Shaping a minibinder for an IclR family regulator

A tyrosine stands midway along the helix that forms much of this binding site, with small and hydrophobic residues around it and charged ones farther along. The target is an IclR family transcriptional regulator from Pseudodesulfovibrio sp. JC047, possibly just one domain of it. All structures and binding effects here are computed, not measured, and may be mistaken.

Target sequence: MAKLSSARRVLRVLSILKGNTIHGLSNGEIAKALDESPVNISRALDVLVDEGFSTKLDSGRYALGLQVAKIGYAHINELDMAERRINELRQRTMAGALN

Starting minibinder, 91 residues: SNDDEETETEKTIIKLIKGLNDKGMQPLLSAIFSFLSFVKGFIKQQGPDSPEVKELKKMGKKLLKKLEKRTKNDPKKRKIVKAMWKFYKEL

The predicted pose of the binder on its target:
């Protein structure tokens, strides 16, 4: 019976690509680190590349793709807005003379 | 030459962010620096002239300008943003 294991594998491959973005990782390095077969890792990498979450370098190694940066950019803008909103609410609470 | 190690600028930024006592701004500054670090890695991978690199640089510049506005009245945070600008200009 099919499980969520292939979806989990894609996410774990994505996660292991963080932290070494300059040189990337080879299929073999990823397979060893996750204790997975090279075939399973290749399939996960194909999905990530197709969706823009990974990119294959000229060396044949894989690094994080542009889509990750775009999501991070959107998240950063949301963090900025949330921090501003909390500060605005604090100022209005102080003006209301709360105990 | 090969520029695949942390620079003194990167080490300085990380240290200054970790030394902040501002729980709201520390994660924001860390996230923006992580984004800029990603851009550095992407440039090394793709070359400085790719359309994707140009797009990422534009995004990084927007984040830094926003940070400048947010931090202009706090000398400690301004120092961090100044160091981040130095890092950005070296991309």
């Amino acid at each position: 019976m099919a499980k969520l294991s292939s979806a989990r594998r894609v996410l774990r491959v994505l996660s292991i690509l963080k932290g070494n973005t300059i040189h990337g990782l080879s299929n073999g390095e990823i397979a060893k680190a996750l204790d997975e077969s090279p075939v399973n890792i290749s399939r996960a990498l194909d999905v990530l590349v197709d969706e823009g979450f990974s990119t294959k370098l000229d060396s044949g190694r894989y690094a994080l793709g542009l889509q990750v940066a775009k999501i991070g950019y959107a998240h950063i803008n949301e963090l900025d807005m949330a921090e501003r909103r909390i500060n605005e609410l604090r100022q209005r609470t102080m003006a209301g003379a709360l105990n | 030459s090969n520029d695949d190690e942390e620079t003194e600028t990167e080490k300085t930024i990380i240290k200054l962010i970790k030394g902040l006592n501002d729980k709201g701004m520390q994660p924001l500054l860390s996230a923006i620096f992580s984004f800029l670090s990603f851009v550095k890695g992407f440039i090394k991978q793709q070359g400085p002239d790719s359309p994707e690199v140009k797009e990422l640089k534009k995004m990084g510049k927007k984040l830094l300008k926003k940070l400048e506005k947010r931090t202009k009245n706090d000398p400690k945070k301004r120092k961090i943003v100044k160091a981040m600008w130095k890092f950005y200009k070296e991309l």

The binder lays its second and third helices against the target helix that carries Tyr73, and the second also reaches neighboring loops and strands. Mutations always refer to the binder. Each mutant is made from the running best and compared with it, beginning with the starting design.

What does K44M/Q45M/L56W/R70K do?

Prediction: It ranks far worse and has no reliable pose. In the starting design, binder Lys44 and Leu56 rest on target Ile22 and Leu66, while binder Arg70 forms salt bridges with target Asp80 and Glu83. Binder Gln45 hydrogen-bonds to the target's Thr21 backbone, which methionine's side chain cannot do, but no single cause is isolated.

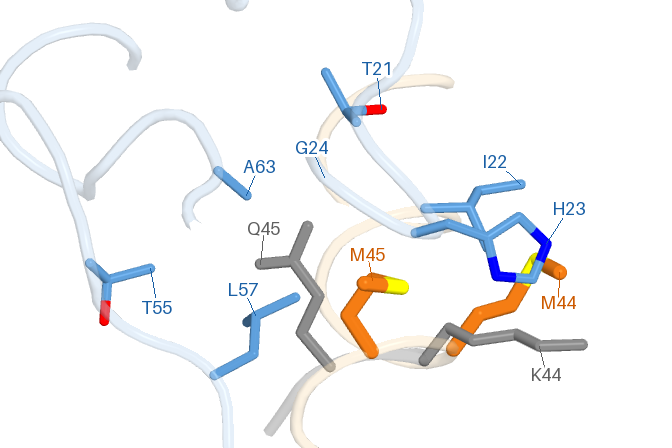
Q45M and K44M laid onto the earlier pose near target Thr21, Ile22 and Leu57, with old side chains gray, new ones orange and target residues blue. Dashes in these pictures mark polar contacts in a single prediction; some don't hold up in repeat predictions, and the text doesn't count them.

How does D4N/G24L/Q45S/L63A fare?

Prediction: Predicted affinity falls sharply, and the binder's placement is uncertain. Binder Asp4 has no steady contact and Gly24 only grazes target Glu83. Shortening binder Gln45 may cost its hydrogen bond, and alanine at 63 may leave a gap where leucine covered target Tyr73 and Ile76.

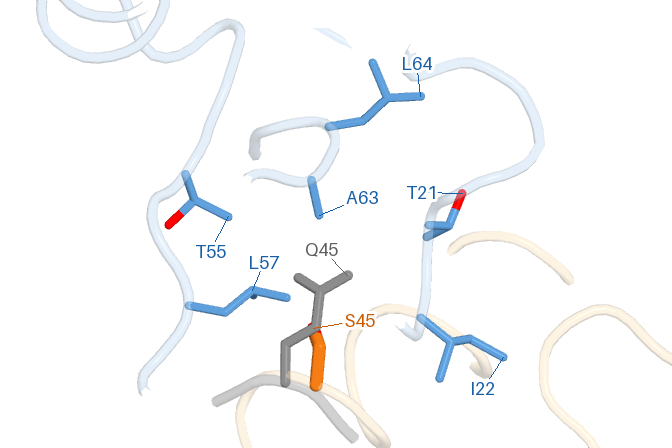
Q45S near target Thr21, Ile22 and Leu57.

What follows from A31M/F38I/K62E/R70Q?

Prediction: The mutant ranks worse, with no dependable binding mode. Binder Ala31 lay against target Ile76, Phe38 against target Thr21, Leu64 and Ala69, and Lys62 just brushed target Tyr73. Altered packing could matter, as could losing the charge of binder Arg70.

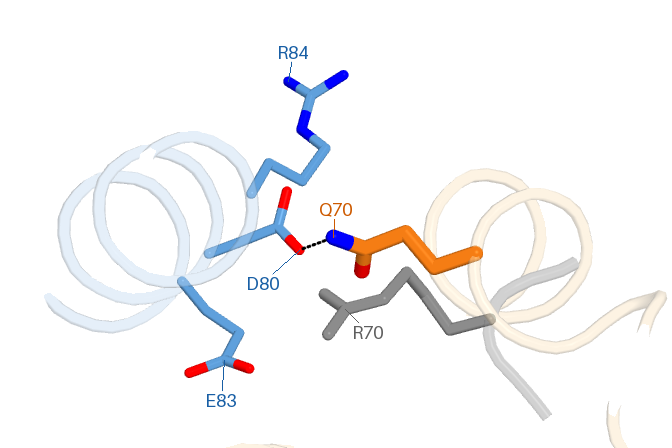
R70Q beside target Asp80, Glu83 and Arg84.

What about M25G/M59Y/K62R/R70Y?

Prediction: It ranks far worse, and its docking is unresolved. Binder Met25 and Lys62 were peripheral, while Met59 leaned on target Tyr73. Glycine can weaken a helix, and tyrosine at binder position 70 cannot form salt bridges; either might contribute.

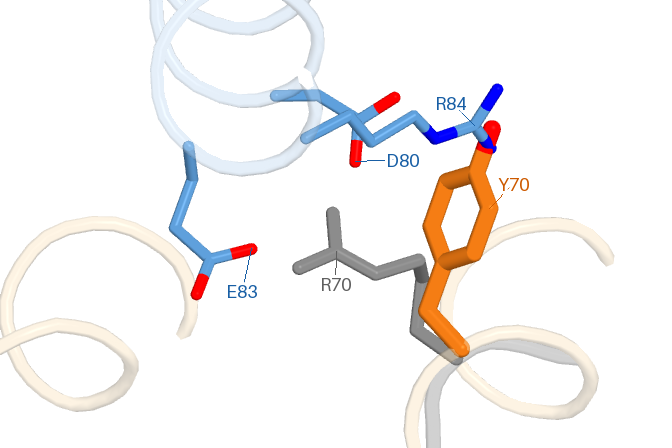
R70Y laid onto the earlier pose by target Asp80, Glu83 and Arg84.

How does G41A/E55Q compare?

Prediction: Predicted affinity rises, and this becomes the running best. Binder Gly41, in the second helix, hardly reached the target, whereas alanine packs against target Thr21. Binder Gln55 gives up glutamate's salt bridge to target Lys70. The added methyl group plausibly improves both fit and helix stability, though the two mutations are not separated.

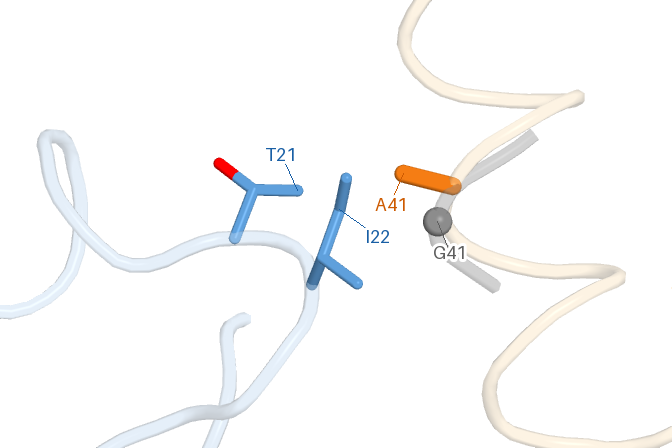
G41A next to target Thr21 and Ile22.

What happens with Q45E/L56Q/K66F/R70N?

Prediction: The ranking drops steeply, and no trustworthy complex emerges. Binder Lys66 had bonded to target Asn77 and Asp80, and binder Arg70 to target Asp80 and Glu83, so both positive charges facing this acidic patch go. The mutant also puts a charge by the target's Thr21 loop and a polar group where binder Leu56 met target Leu66.

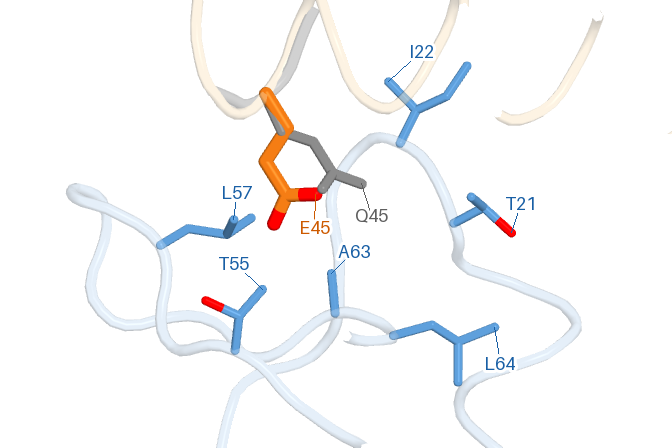
Q45E laid onto the earlier pose near target Thr21, Ile22 and Leu57.

Where does M25Y/F35Y/A41E rank?

Prediction: Far worse, without a settled pose. Binder Met25 touched target Glu83, Phe35 sat on target Ala69, Tyr73 and Ile76, and Ala41 met target Thr21. A hydroxyl on that largely nonpolar surface, or a carboxylate in place of the small alanine, may be hard to accommodate.

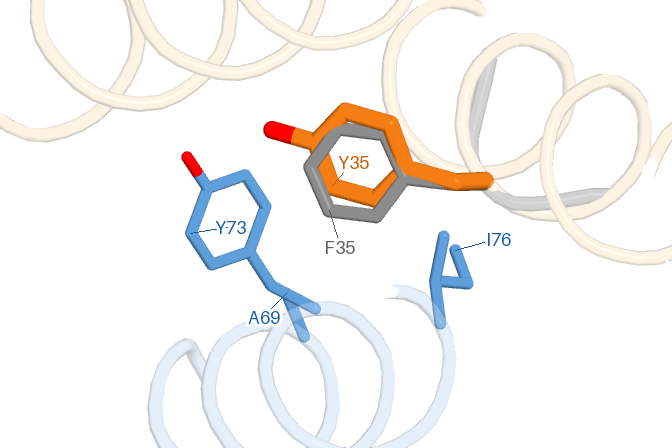
F35Y laid onto the earlier pose against target Ala69, Tyr73 and Ile76.

What is the effect of L28F/I32F/Q55N?

Prediction: Predicted affinity falls a long way, leaving the interface undefined. Binder Leu28 contacted target Leu79 and Asp80, Ile32 contacted target Ile76, and Gln55 contributed little contact. Two new rings a helical turn apart might crowd this stretch.

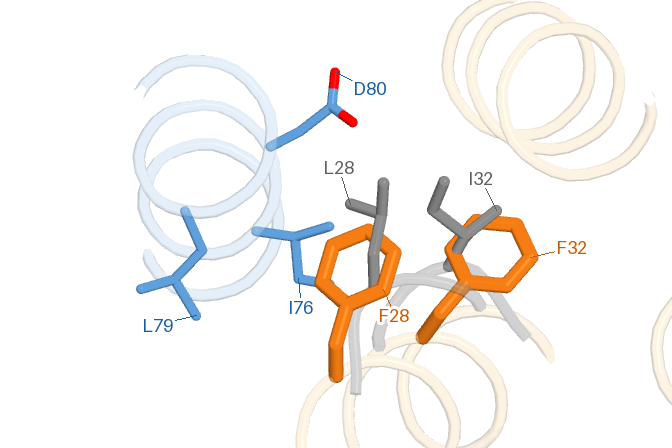
L28F and I32F near target Ile76, Leu79 and Asp80.

And N21K/Q45S/Q55E/R70S?

Prediction: This mutant ranks far worse and cannot be placed with confidence. Binder Asn21 is a loop residue without steady contact, and Q55E restores the starting glutamate. Serines replace binder Gln45, by the target's Thr21 loop, and Arg70, by its acidic patch; the lost salt bridges are a plausible cause.

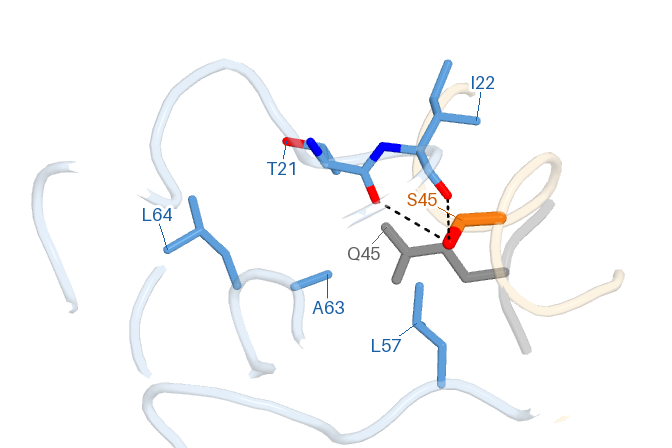
Q45S beside target Thr21, Ile22 and Leu57.

What comes of M25A/F38V/Q46F/L63V?

Prediction: Predicted affinity drops heavily, with the pose in doubt. Binder Gln46 only skimmed the target's strands. The other mutations shrink side chains that touched the target: Met25 at Glu83, Phe38 at Leu64 and Ala69, and Leu63 at Tyr73 and Ile76. Valine may reach too little of those surfaces, and it suits helices less well.

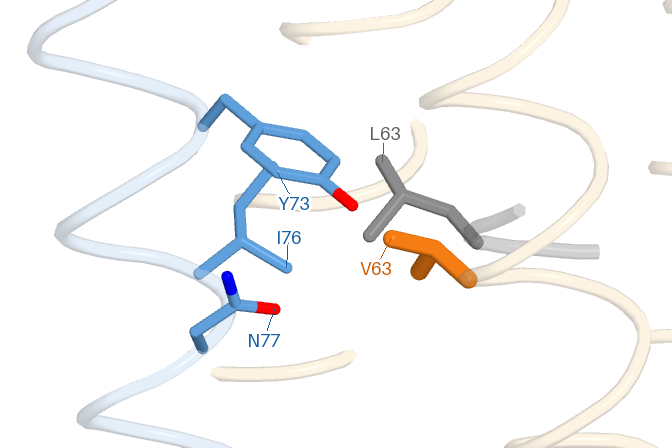
L63V facing target Tyr73, Ile76 and Asn77.

How does G24L/V39T/Q45S/R70K fare?

Prediction: It ranks better and takes over as the running best. Binder Leu24 packs on target Glu83 and Ile86, where glycine offered almost nothing. Binder Lys70 keeps the salt bridges to target Asp80 and Glu83 while shedding arginine's close approach to the like-charged target Arg84. Binder Ser45 loses the backbone hydrogen bond but still touches target Ile22 and Leu57, and position 39 stays off the interface. G24L, Q45S and R70K all appeared in poorer mutants, so their context evidently matters.

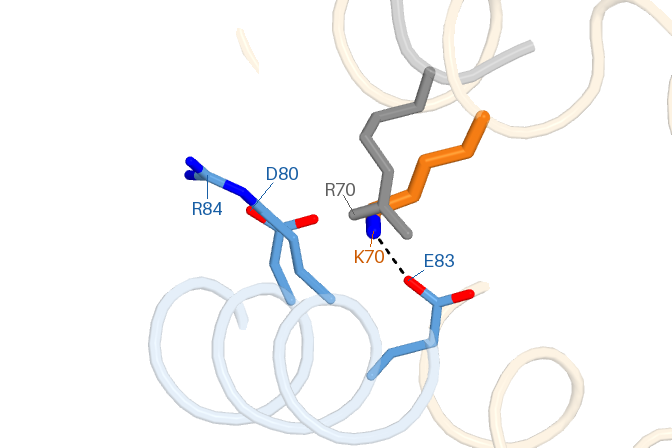
R70K among target Asp80, Glu83 and Arg84.

What does I32V/F42Y do?

Prediction: The ranking is essentially unchanged, and the running best stays. Binder Val32 meets target Ile76 as isoleucine did. Binder Tyr42 only grazes the target around Gly65, where phenylalanine had packed, suggesting that this ring's contact matters little.

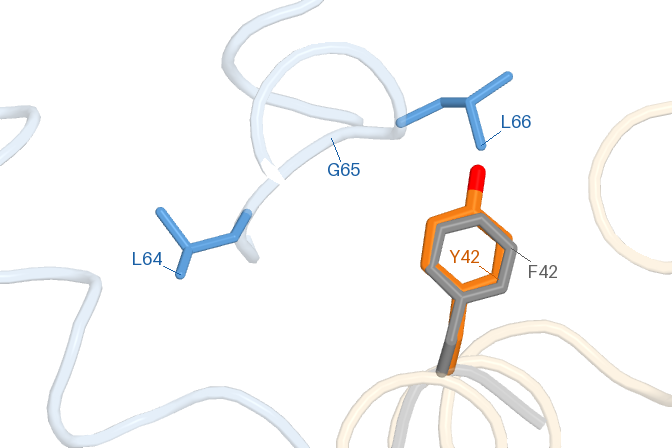
F42Y near target Leu64, Gly65 and Leu66.

What about L24M/A41M/L56Y/K70A?

Prediction: It ranks far worse, and no convincing pose is found. Besides swapping the leucine at target Glu83 and Ile86, it enlarges the binder residues facing target Thr21 and Leu66 and removes binder Lys70's salt bridges. Crowding and lost charge are both candidates.

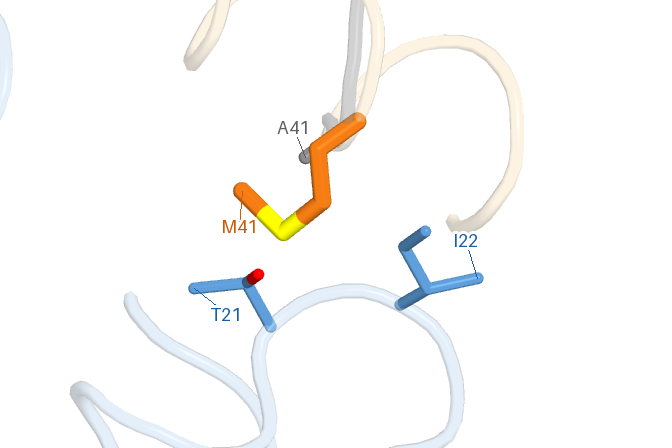
A41M laid onto the earlier pose by target Thr21 and Ile22.

What happens with K70A/R78K?

Prediction: Predicted affinity falls sharply, and the binding mode becomes unclear. Binder Arg78, in the fourth helix, has no steady contact, and lysine preserves its charge. The likelier cause is therefore K70A, which leaves nothing at that position to pair with target Asp80 and Glu83.

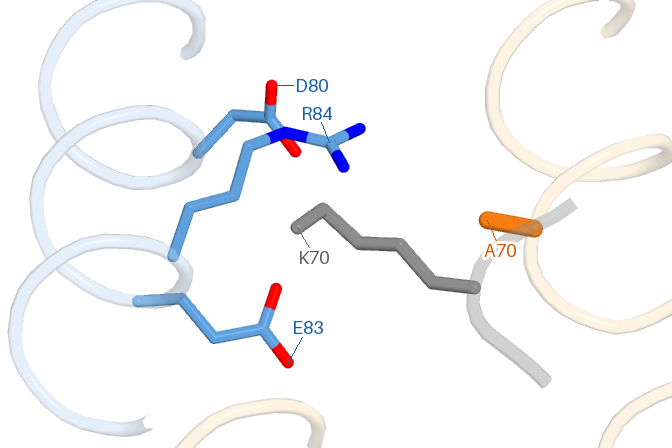
K70A opposite target Asp80, Glu83 and Arg84.

How does P27E/F42R/S50G/E52D compare?

Prediction: Predicted affinity rises, so these mutations are carried forward. Binder Arg42 trades phenylalanine's packing on target Gly65 for a hydrogen bond to the target's Leu64 backbone. Binder Asp52 still touches target Leu66, position 27 still just grazes target Leu79, and loop position 50 makes no steady contact. Binder Leu24 shifts from target Ile86 to Ala82. The new bond may help, as may removing a helical proline.

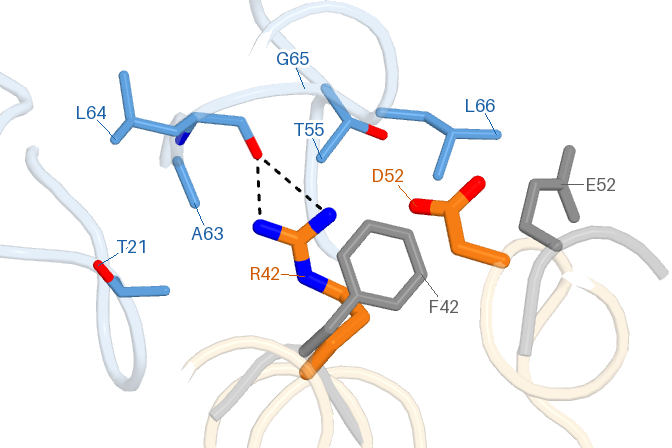
F42R and E52D around target Leu64, Gly65 and Leu66.

Where does L24I/I32L/A41M/L56H rank?

Prediction: Far worse, with no firm placement. The first two mutations reshape binder side chains lying on target Ala82, Glu83 and Ile76. The others put a long methionine against target Thr21 and Ile22 and a polar ring against target Leu66, both potentially poor fits.

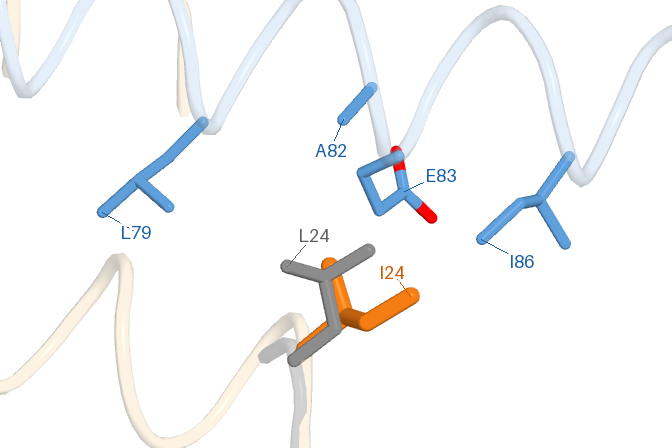
L24I laid onto the earlier pose near target Ala82, Glu83 and Ile86.

What is the effect of L28F/I32V/S45F?

Prediction: Predicted affinity falls steeply. Binder Phe28 adds target Ile76 to leucine's contacts, Val32 stays on that same residue, and Phe45 adds target His23 to serine's. Meanwhile binder Phe38 and Ala41 lose target Thr21, and binder Leu24 loses target Ala82. The rings may nudge the second helix out of place, but the contacts do not clearly explain so large a fall.

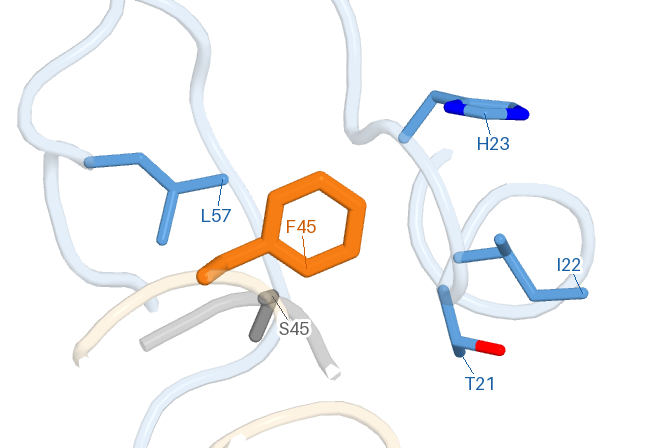
S45F beside target Ile22, His23 and Leu57.

What follows from L28Y/I32T/Q55V?

Prediction: The mutant ranks better and becomes the running best. Binder Tyr28 keeps leucine's contacts with target Leu79 and Asp80, reaches target Ile76, and hydrogen-bonds to target Asp80, which phenylalanine's ring could not do. Binder Thr32 largely withdraws from target Ile76, perhaps making room. Binder Val55 packs on target Leu66, which glutamine only brushed, while binder Phe38 loses target Thr21. The credit cannot be divided among the mutations.

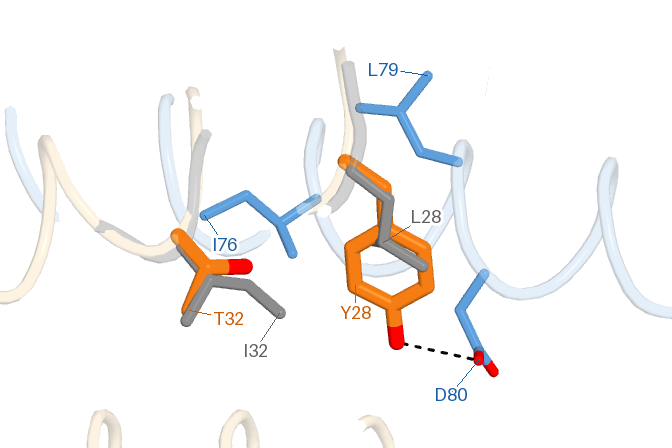
L28Y and I32T by target Ile76, Leu79 and Asp80.

What does M59Y/K70R do?

Prediction: Predicted affinity holds about level, and neither mutation is kept. Binder Tyr59 retains methionine's contact with target Tyr73 but not with target Lys70. Binder Arg70 preserves the salt bridge to target Asp80, while again approaching target Arg84. Either positive residue seems workable here.

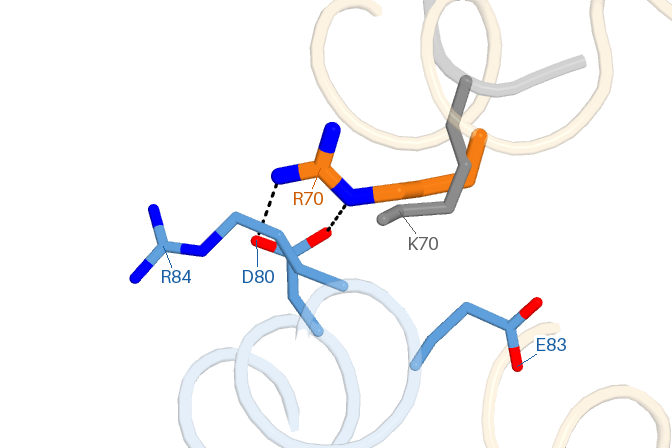
K70R near target Asp80, Glu83 and Arg84.

The best design overall is the one reached with L28Y/I32T/Q55V. It ranks far better than the start, and its interface is predicted with confidence.

Final sequence: SNDDEETETEKTIIKLIKGLNDKLMQEYLSATFSFLSFTKARIKSQGPDGPDVKVLKKMGKKLLKKLEKKTKNDPKKRKIVKAMWKFYKEL

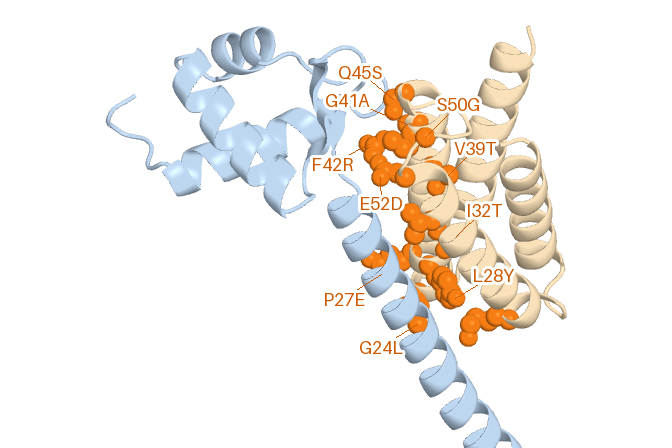
The whole final complex, with the target pale blue, the binder pale orange and side chains that differ from the start as orange spheres.

What does this target want from a binder?

The predictions favor a hydrophobic center: binder Ala31, Phe35, Phe38, Met59 and Leu63 covering target Leu64, Ala69, Tyr73 and Ile76, with binder Val55 and Leu56 on target Leu66. At the acidic end, they favor lysine or arginine at binder position 70 and a tyrosine at 28 to engage target Asp80. Nearby, binder Leu24 and Met25 lie on target Glu83, and binder Lys66 bonds to target Asn77. Toward the target's loops and strands, they favor small residues at binder positions 41 and 45 and an arginine at 42 that reaches the target's Leu64 backbone.

They disfavor removing the positive charge at binder position 70, shrinking Phe38 or Leu63, enlarging Ala41, and putting aromatic or polar residues at 56. Because every mutant combines several mutations, these preferences are inferences from recurring patterns.